Scientist: The target is a predicted Fe-S oxidoreductase from Eubacteriales, possibly just one domain of it, and the binder is an 88-residue minibinder.

Target sequence: MPAAAGCIAGGRHYFHINSNGDCEPCAFVHYSNVNIKECSVLDALQSPLFMAYKRNQPFSNNMLRPCPVLDNPGAISKMVAETGAYSTEMQHPESANELYDKTIGAAKAWKVKADELFDRDKFIAKHVKDENMYNFEKSDDEREFQEFEKTEA

Starting design: MKPLTEEELLDRLLEARRSGHKKILVHFVFPDEDGEQFILVVDFDLDDFDLDDFSFDRFGDLLRRYLRLPDNVTVHVIGVEPFDFRLN

The predicted pose of the binder on its target:
């Protein structure tokens, strides 16, 4: 498994500051609660969206689907909606509903293949000495990130 | 990952300018409370730097002011890459 098993973004080990100063969870997530011109790096680490990232790791029991955007778009869309994160795309702001709609198809297609390929028993056996690395007790359904019910923005 | 020297950093900035890039991604590393490395990736306009009068001290001053870093935080530059998808 990769050394950073699961998503490292959202201030877990990494975040991104775009050209306008917005503090984004990663270079591919264009939502933020704070701008570096108005806060510190330490303040950004405690922003609502980053805290939601931290609270909800891992985003899937399948380490072939670690990303809350590409693999589990219900997760990122729900976190954006719940935290009130603004879109950092100034010309064409994107709602949580639009983000979900553009990503869910590919994520569902990959889930089918990834769930066939991922052998959780082999993963646990290979990493059993670090038995607290992941919480595999929750199902993906219990994480509420696989289906996102659209809301009015 | 190994911090860039002043010469390595300047060389990468000059190469980006020579190649016509307008924006760069700068990769910073600093330790967290547990001694693990934390990575921050920041977009900069290359024009924000005076490459003809470059020094680590001036670069560091700009970075610390922009990032609002506490005085006791050590930060290293470990990477610089061109980033120009908005040039057209």
């Amino acid at each position: 498994m990769p050394a950073a098993a699961g998503c490292i973004a959202g201030g877990r080990h990494y975040f991104h500051i775009n050209s306008n100063g917005d503090c984004e969870p990663c270079a591919f997530v264009h939502y933020s609660n704070v701008n570096i011109k108005e806060c510190s790096v330490l303040d950004a680490l405690q922003s609502p969206l980053f805290m939601a990232y931290k609270r909800n790791q891992p985003f899937s029991n399948n380490m072939l689907r670690p990303c809350p955007v590409l693999d589990n778009p219900g997760a990122i869309s729900k976190m954006v909606a719940e935290t009130g994160a603004y879109s950092t795309e100034m010309q064409h702001p994107e709602s949580a509903n639009e983000l979900y709609d553009k990503t869910i198809g590919a994520a569902k297609a990959w889930k089918v293949k990834a769930d066939e390929l991922f052998d959780r028993d082999k993963f646990i056996a290979k990493h059993v000495k670090d038995e607290n690395m992941y919480n595999f007790e929750k199902s993906d359904d219990e994480r509420e990130f696989q289906e996102f019910e659209k809301t009015e923005a | 990952m190994k911090p860039l020297t002043e010469e390595e950093l300047l060389d990468r900035l000059l190469e980006a300018r020579r190649s016509g890039h307008k924006k760069i991604l700068v990769h910073f590393v600093f330790p967290d409370e547990d001694g693990e490395q934390f990575i921050l990736v920041v977009d900069f306009d290359l024009d924000d730097f005076d490459l003809d009068d470059f020094s680590f001290d001036r670069f560091g001053d700009l970075l610390r002011r922009y990032l609002r870093l506490p005085d006791n935080v050590t930060v290293h530059v470990i990477g610089v890459e061109p980033f120009d998808f908005r040039l057209n």

How does the binder sit?

Colleague: All the structures and binding outcomes here come from computation, not measurement. The binder's second strand pairs with a target strand: Ile39, Val41 and Asp43 form backbone hydrogen bonds along target His13, Phe15 and Ile17. Binder Phe38, Leu40 and Val42 cover a hydrophobic patch that includes target Phe15, Ile17 and Leu45. Tyr66, in the binder's second helix, and Arg68, in the following loop, meet the target between Ile36 and Ser40, while binder Lys23 hydrogen-bonds to target Ser19. This design is our first baseline.

Scientist: What happens with F38Y and L67F in the binder?

Colleague: Phe38 lies against target Gly11, His13, Tyr14, Phe15 and Leu45; Leu67, in the second helix, only grazes the target. The variant ranks far worse. Tyr38 gains target Arg12 but loses Tyr14 and Phe15, and Phe67 meets target Ile17 and Val41. The hydroxyl may suit the hydrophobic patch poorly, or the ring at 67 may crowd it.

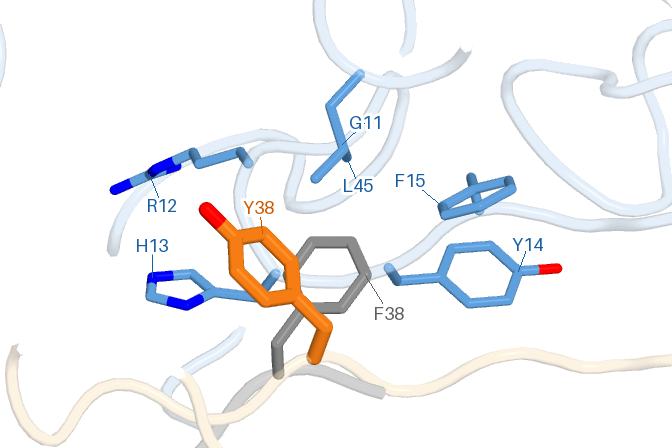
F38Y, with the old side chain gray, the new one orange, and target residues, including Arg12, Phe15 and Leu45, blue. Only one of the repeated predictions is pictured each time, with dashes for its possible hydrogen bonds; the text counts only contacts that most of the models share.

Scientist: And F30Y with D43I?

Colleague: Phe30, on the binder's first strand, brushes target Val41, while Asp43 hydrogen-bonds to target His16, Ile17 and Ser19. This pair ranks worse. The binder sits differently, with Tyr30 bonding to target His16 and the Ile43 backbone to target His13. Aspartate's polar contacts may help hold the strands in register.

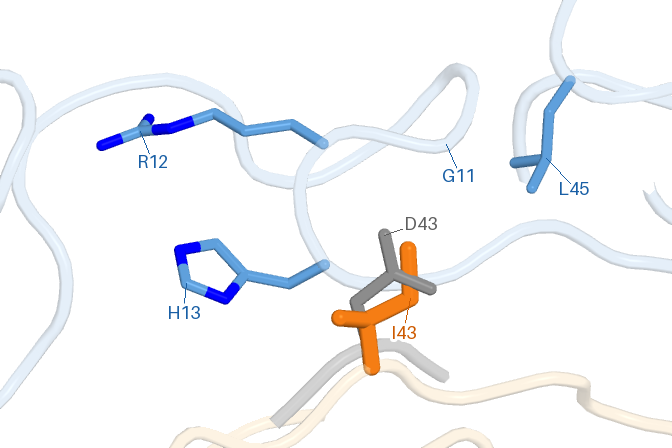
D43I near target Gly11, Arg12, His13 and Leu45, with the old binder laid onto the new pose.

Scientist: What about I39R and L40K?

Colleague: Ile39 rests against target Tyr14, and Leu40 against target Phe15 and Ile17. The variant ranks far worse, and the prediction cannot place it reliably. A likely cost is burying lysine's charge on a hydrophobic surface, though the arginine could contribute.

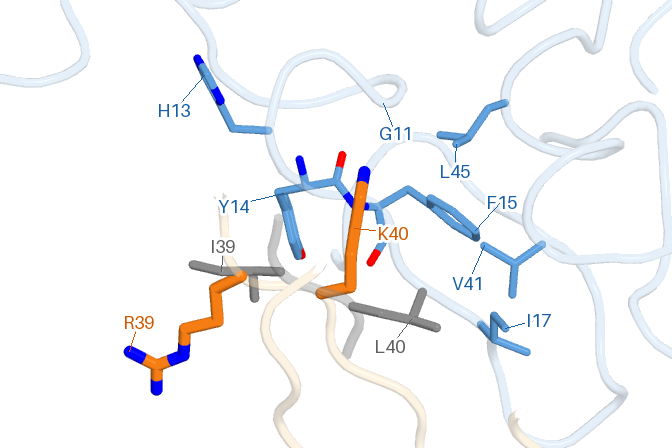
I39R and L40K laid onto the earlier pose, near target Tyr14, Phe15 and Ile17.

Scientist: How does I39S with V42K fare?

Colleague: These replace the isoleucine beside target Tyr14 and the valine against target Ile17. Together they rank far worse. Both new residues keep those neighbors, but Ser39 loses the backbone bond to target Phe15. Serine favors strands less than isoleucine does, and lysine brings charge to a nonpolar spot, so either may be responsible.

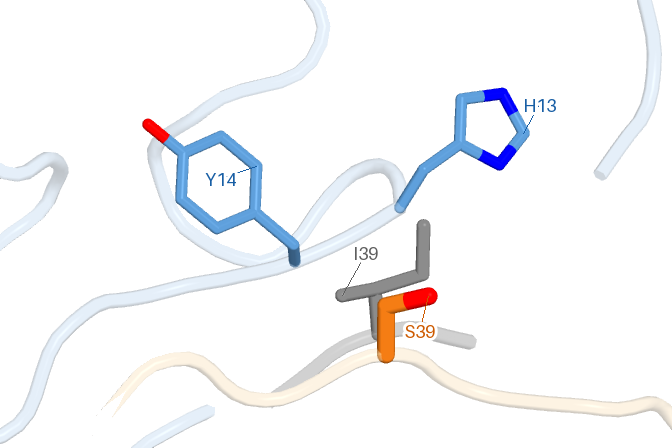
I39S beside target His13 and Tyr14.

Scientist: Take V42W and R68Y.

Colleague: Val42 touches target Ile17, and Arg68 hydrogen-bonds to the target backbone at Ile36, Lys37 and Cys39. The result ranks worse. Trp42 reaches target Ile36 as well as Ile17, and binder Leu67 gains target Val41, but Tyr68 merely leans on target Ser40. The added packing probably fails to repay the lost hydrogen bonds.

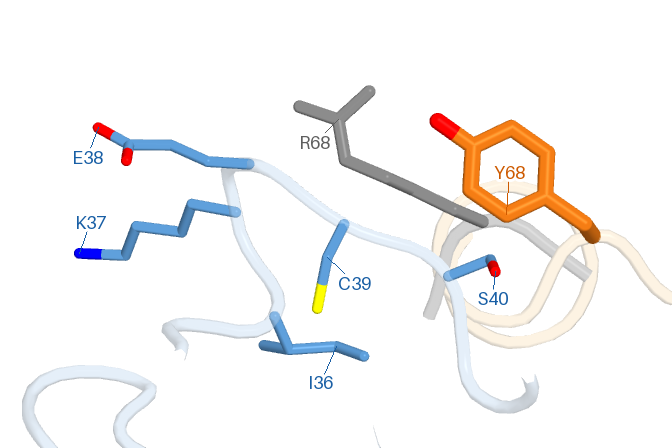
R68Y beside the target loop from Ile36 to Ser40.

Scientist: What do D43N and Y66W do?

Colleague: Asp43 has its hydrogen bond to target His16, and Tyr66 lies against target Ile36. This variant ranks far worse. Asn43 makes backbone bonds with target Ile17 and Ser19 but lacks the His16 bond, and Trp66 hardly reaches target Ile36. Even related side chains may miss the charge or shape these sites need.

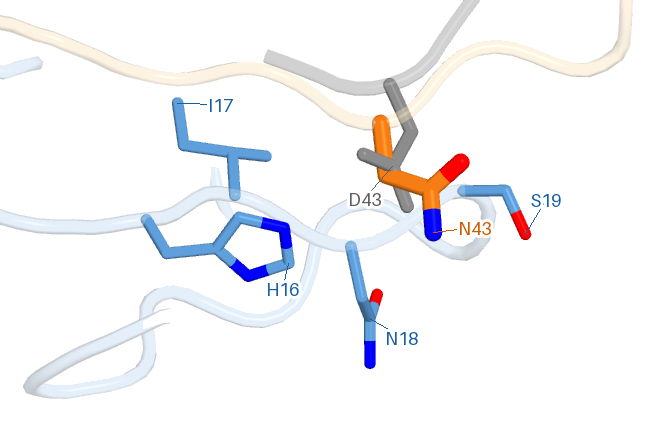
D43N with target His16, Ile17, Asn18 and Ser19.

Scientist: Suppose V42K is combined with D43I.

Colleague: The original pair covers target His16 through Ser19. The combination ranks far worse, with no dependable placement. Plausibly the chemistry is backwards: a charge faces target Ile17, while a hydrocarbon replaces a hydrogen-bonding group.

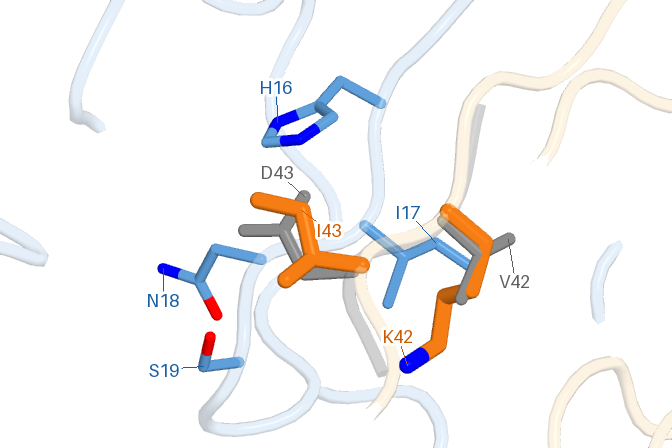
V42K and D43I laid onto the earlier pose, beside target His16 through Ser19.

Scientist: And D43L with R68V?

Colleague: Asp43 bonds to the end of the target strand, Arg68 to the loop around target Lys37. The variant ranks far worse, and its position is uncertain. Neither new side chain can hydrogen-bond, so two polar anchors are probably lost at once.

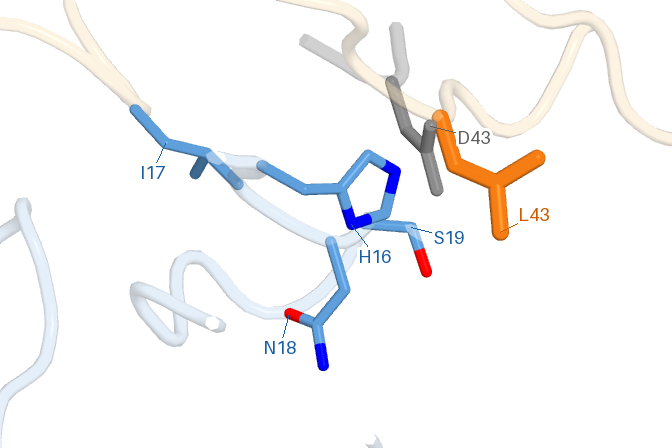
D43L near target His16, Ile17, Asn18 and Ser19.

Scientist: What comes of I39M and R68F?

Colleague: Ile39 pairs with target His13 and Phe15, and Arg68 holds the target loop's backbone. This one ranks worse. Met39 preserves the pairing, but Phe68 contacts only target Cys39, and binder Leu40 loses target Ile17. As with tyrosine, a ring seems a poor substitute for arginine's hydrogen-bond donors.

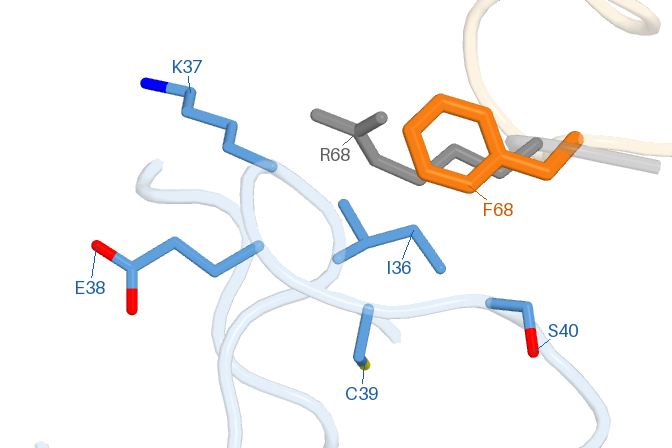
R68F beside target Ile36 through Ser40.

Scientist: How about E36T and F38V?

Colleague: Glu36, on the binder's second strand, skims target His13, while Phe38 spreads from target Gly11 to Phe15 and Leu45. The variant ranks about the same, so the baseline stays. Thr36 remains marginal, Val38 keeps only target Phe15, and binder Ile39 loses target Tyr14. However, binder Phe30 gains target Phe15 and Val41, and binder Leu40 gains target His16, which may compensate for the missing ring.

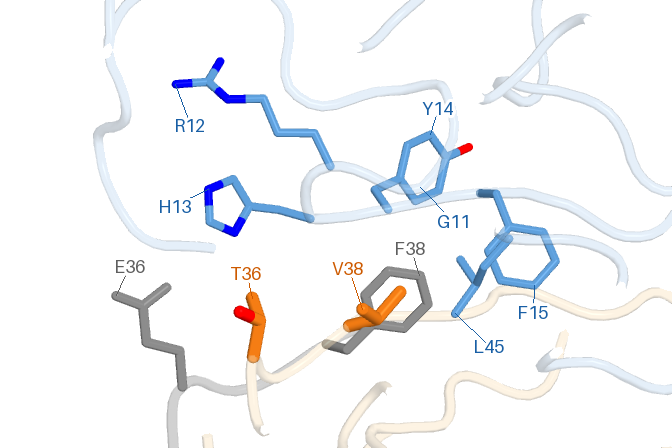
F38V and E36T near target Gly11 through Phe15 and Leu45.

Scientist: What about F28L with V42I?

Colleague: Phe28, on the binder's first strand, has no consistent target contact; Val42 meets target Ile17. This variant ranks better and becomes the baseline, carrying both mutations forward. Leu28 stays off the interface, Ile42 still meets Ile17, and binder Leu67 now settles against target Ile36 and Val41. Isoleucine may fill the space more fully while still favoring a strand, or Leu28 may adjust the binder's own packing.

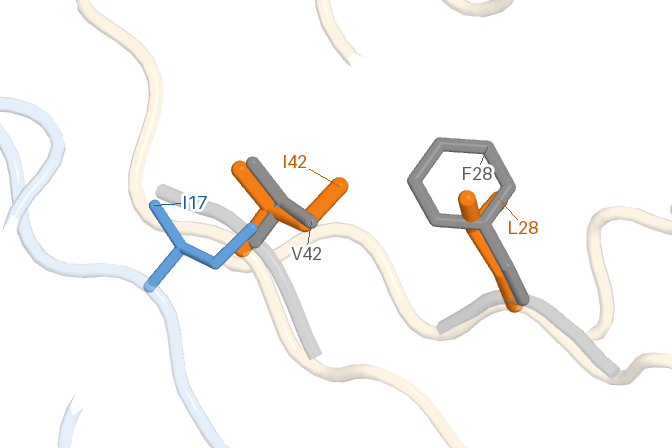
V42I and F28L, shown with target Ile17.

Scientist: From there, what do E36P and I42Q give?

Colleague: Glu36 is at the fringe by target His13, and Ile42 covers target Ile17. The pair ranks far worse, without a trustworthy arrangement of the complex. Proline could distort the strand, and glutamine puts a polar amide against hydrocarbon.

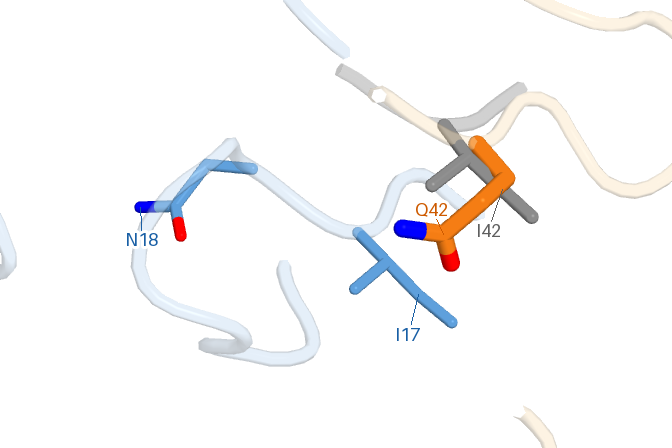
I42Q near target Ile17 and Asn18.

Scientist: And I39V with L67A?

Colleague: Ile39 adjoins target Tyr14, and Leu67 contacts target Ile36 and Val41. Against the baseline, this ranks worse. Val39 retains the strand bonds and adds target Met1, but Ala67 scarcely reaches the target. The binder shifts, gaining some contacts while losing those from its Tyr66 to target Ile36 and its Arg68 to the target Lys37 backbone. Alanine is probably too short to seat the helix.

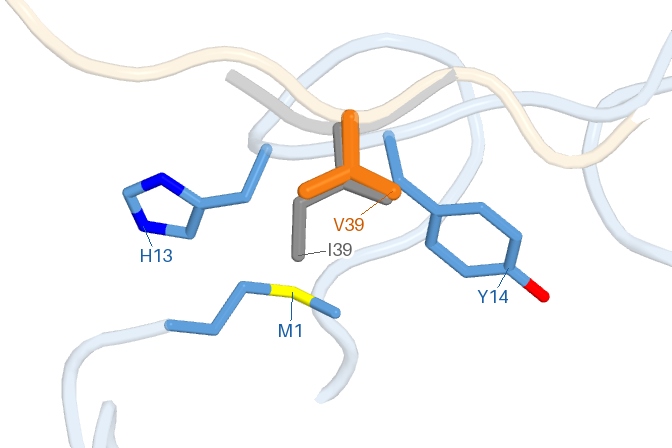
I39V with target Met1, His13 and Tyr14.

Scientist: How do F38G and L67I compare?

Colleague: Phe38 covers the patch around target Phe15 and Leu45, and Leu67 lies against target Ile36 and Val41. The variant ranks far worse, and no reliable docking emerges. Glycine removes the side chain and loosens the backbone, which may be costly where valine is tolerated; isoleucine may also fit the helix less well.

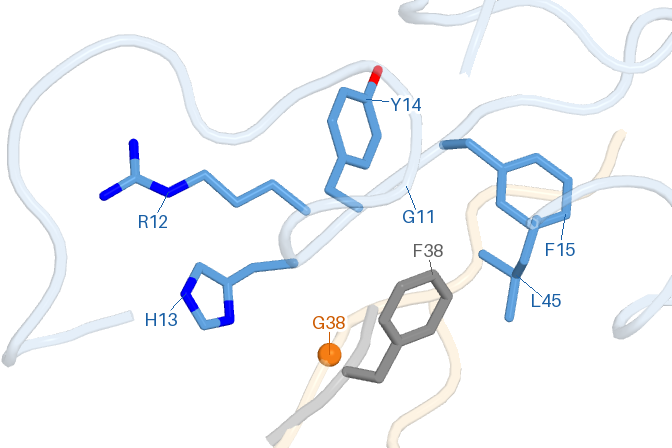
F38G laid onto the earlier pose, near target Gly11 through Phe15 and Leu45.

Scientist: What happens with L40F and Y66L?

Colleague: Leu40 sits over target Phe15 and Ile17, and Tyr66 over target Ile36. These mutations rank far worse, leaving the binder's placement unclear. A ring at 40 might be too bulky for the middle of the interface, though losing the ring at 66 could matter too.

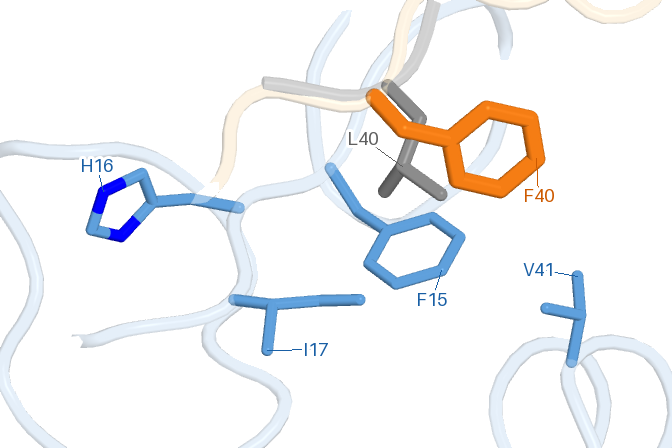
L40F among target Phe15, His16, Ile17 and Val41.

Scientist: And F38I with L40V?

Colleague: Phe38 and Leu40 share target Phe15, with the former also reaching Leu45 and the latter Ile17. The variant ranks better, and both mutations join the baseline. Ile38 contacts target His13, Phe15 and Leu45, Val40 keeps leucine's partners, and binder Phe30 gains target Phe15, Val41 and Leu45. These smaller, beta-branched residues probably favor the strand and leave room for Phe30, echoing the F38V variant, but neither is tested alone.

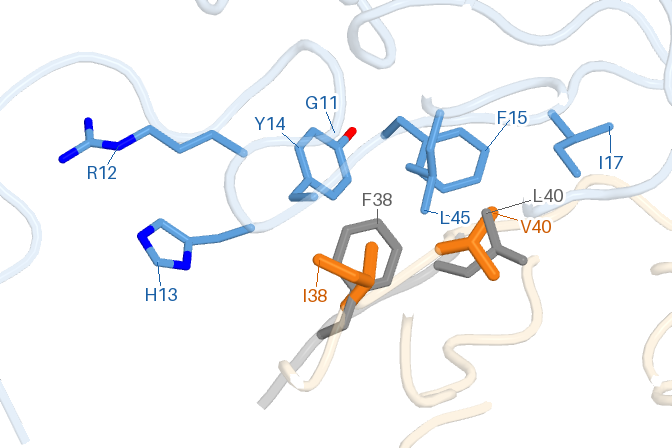
F38I and L40V with target residues including His13, Phe15, Ile17 and Leu45.

Scientist: What about I39S with Y66R?

Colleague: Ile39 makes backbone bonds to target His13 and Phe15, and Tyr66 rests on target Ile36. This ranks far worse. Ser39 keeps those bonds and touches target Tyr14, but Arg66 only grazes target Ile36, which binder Leu67 also loses. Uncovering that hydrophobic residue is a plausible cost, alongside serine's weaker strand preference.

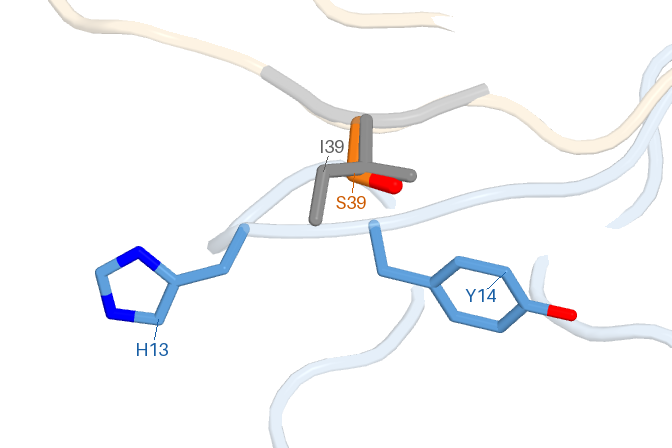
I39S next to target His13 and Tyr14.

Scientist: Which design comes out best overall?

Colleague: The one carrying F28L, F38I, L40V and V42I. It ranks far better than the start, and its interface is predicted with confidence.

Final design: MKPLTEEELLDRLLEARRSGHKKILVHLVFPDEDGEQIIVVIDFDLDDFDLDDFSFDRFGDLLRRYLRLPDNVTVHVIGVEPFDFRLN

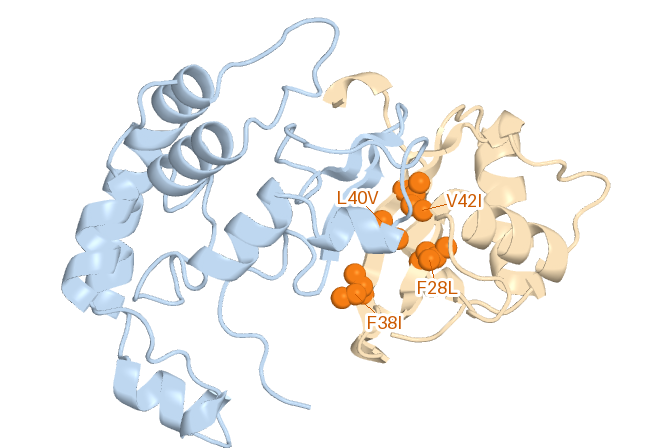
The whole final complex, with the target pale blue, the binder pale orange, and side chains that differ from the start as orange spheres.

Scientist: So what does this target want from a binder?

Colleague: The predictions favor a strand that pairs with target His13 through Ile17, using the backbone of binder Ile39, Val41 and Asp43. Binder positions 38, 40 and 42 do best with beta-branched hydrophobic side chains over target Phe15, Ile17 and Leu45, with room for binder Phe30 to join in. Binder Tyr66 and Leu67 together cover target Ile36 and Val41. At the edges, the favored residues are polar: aspartate at binder position 43 for target His16 and Ser19, and arginine at 68 for the target loop's backbone.

The predictions argue against charged or polar side chains at binder positions 39, 40 and 42, glycine or proline in the pairing strand, new aromatic bulk at 40, 42 or 67, and hydrophobic replacements for Asp43 or Arg68. Variants that replace Tyr66 or shorten Leu67 also rank worse. Because every variant carries a pair of mutations, each single-position preference remains an inference.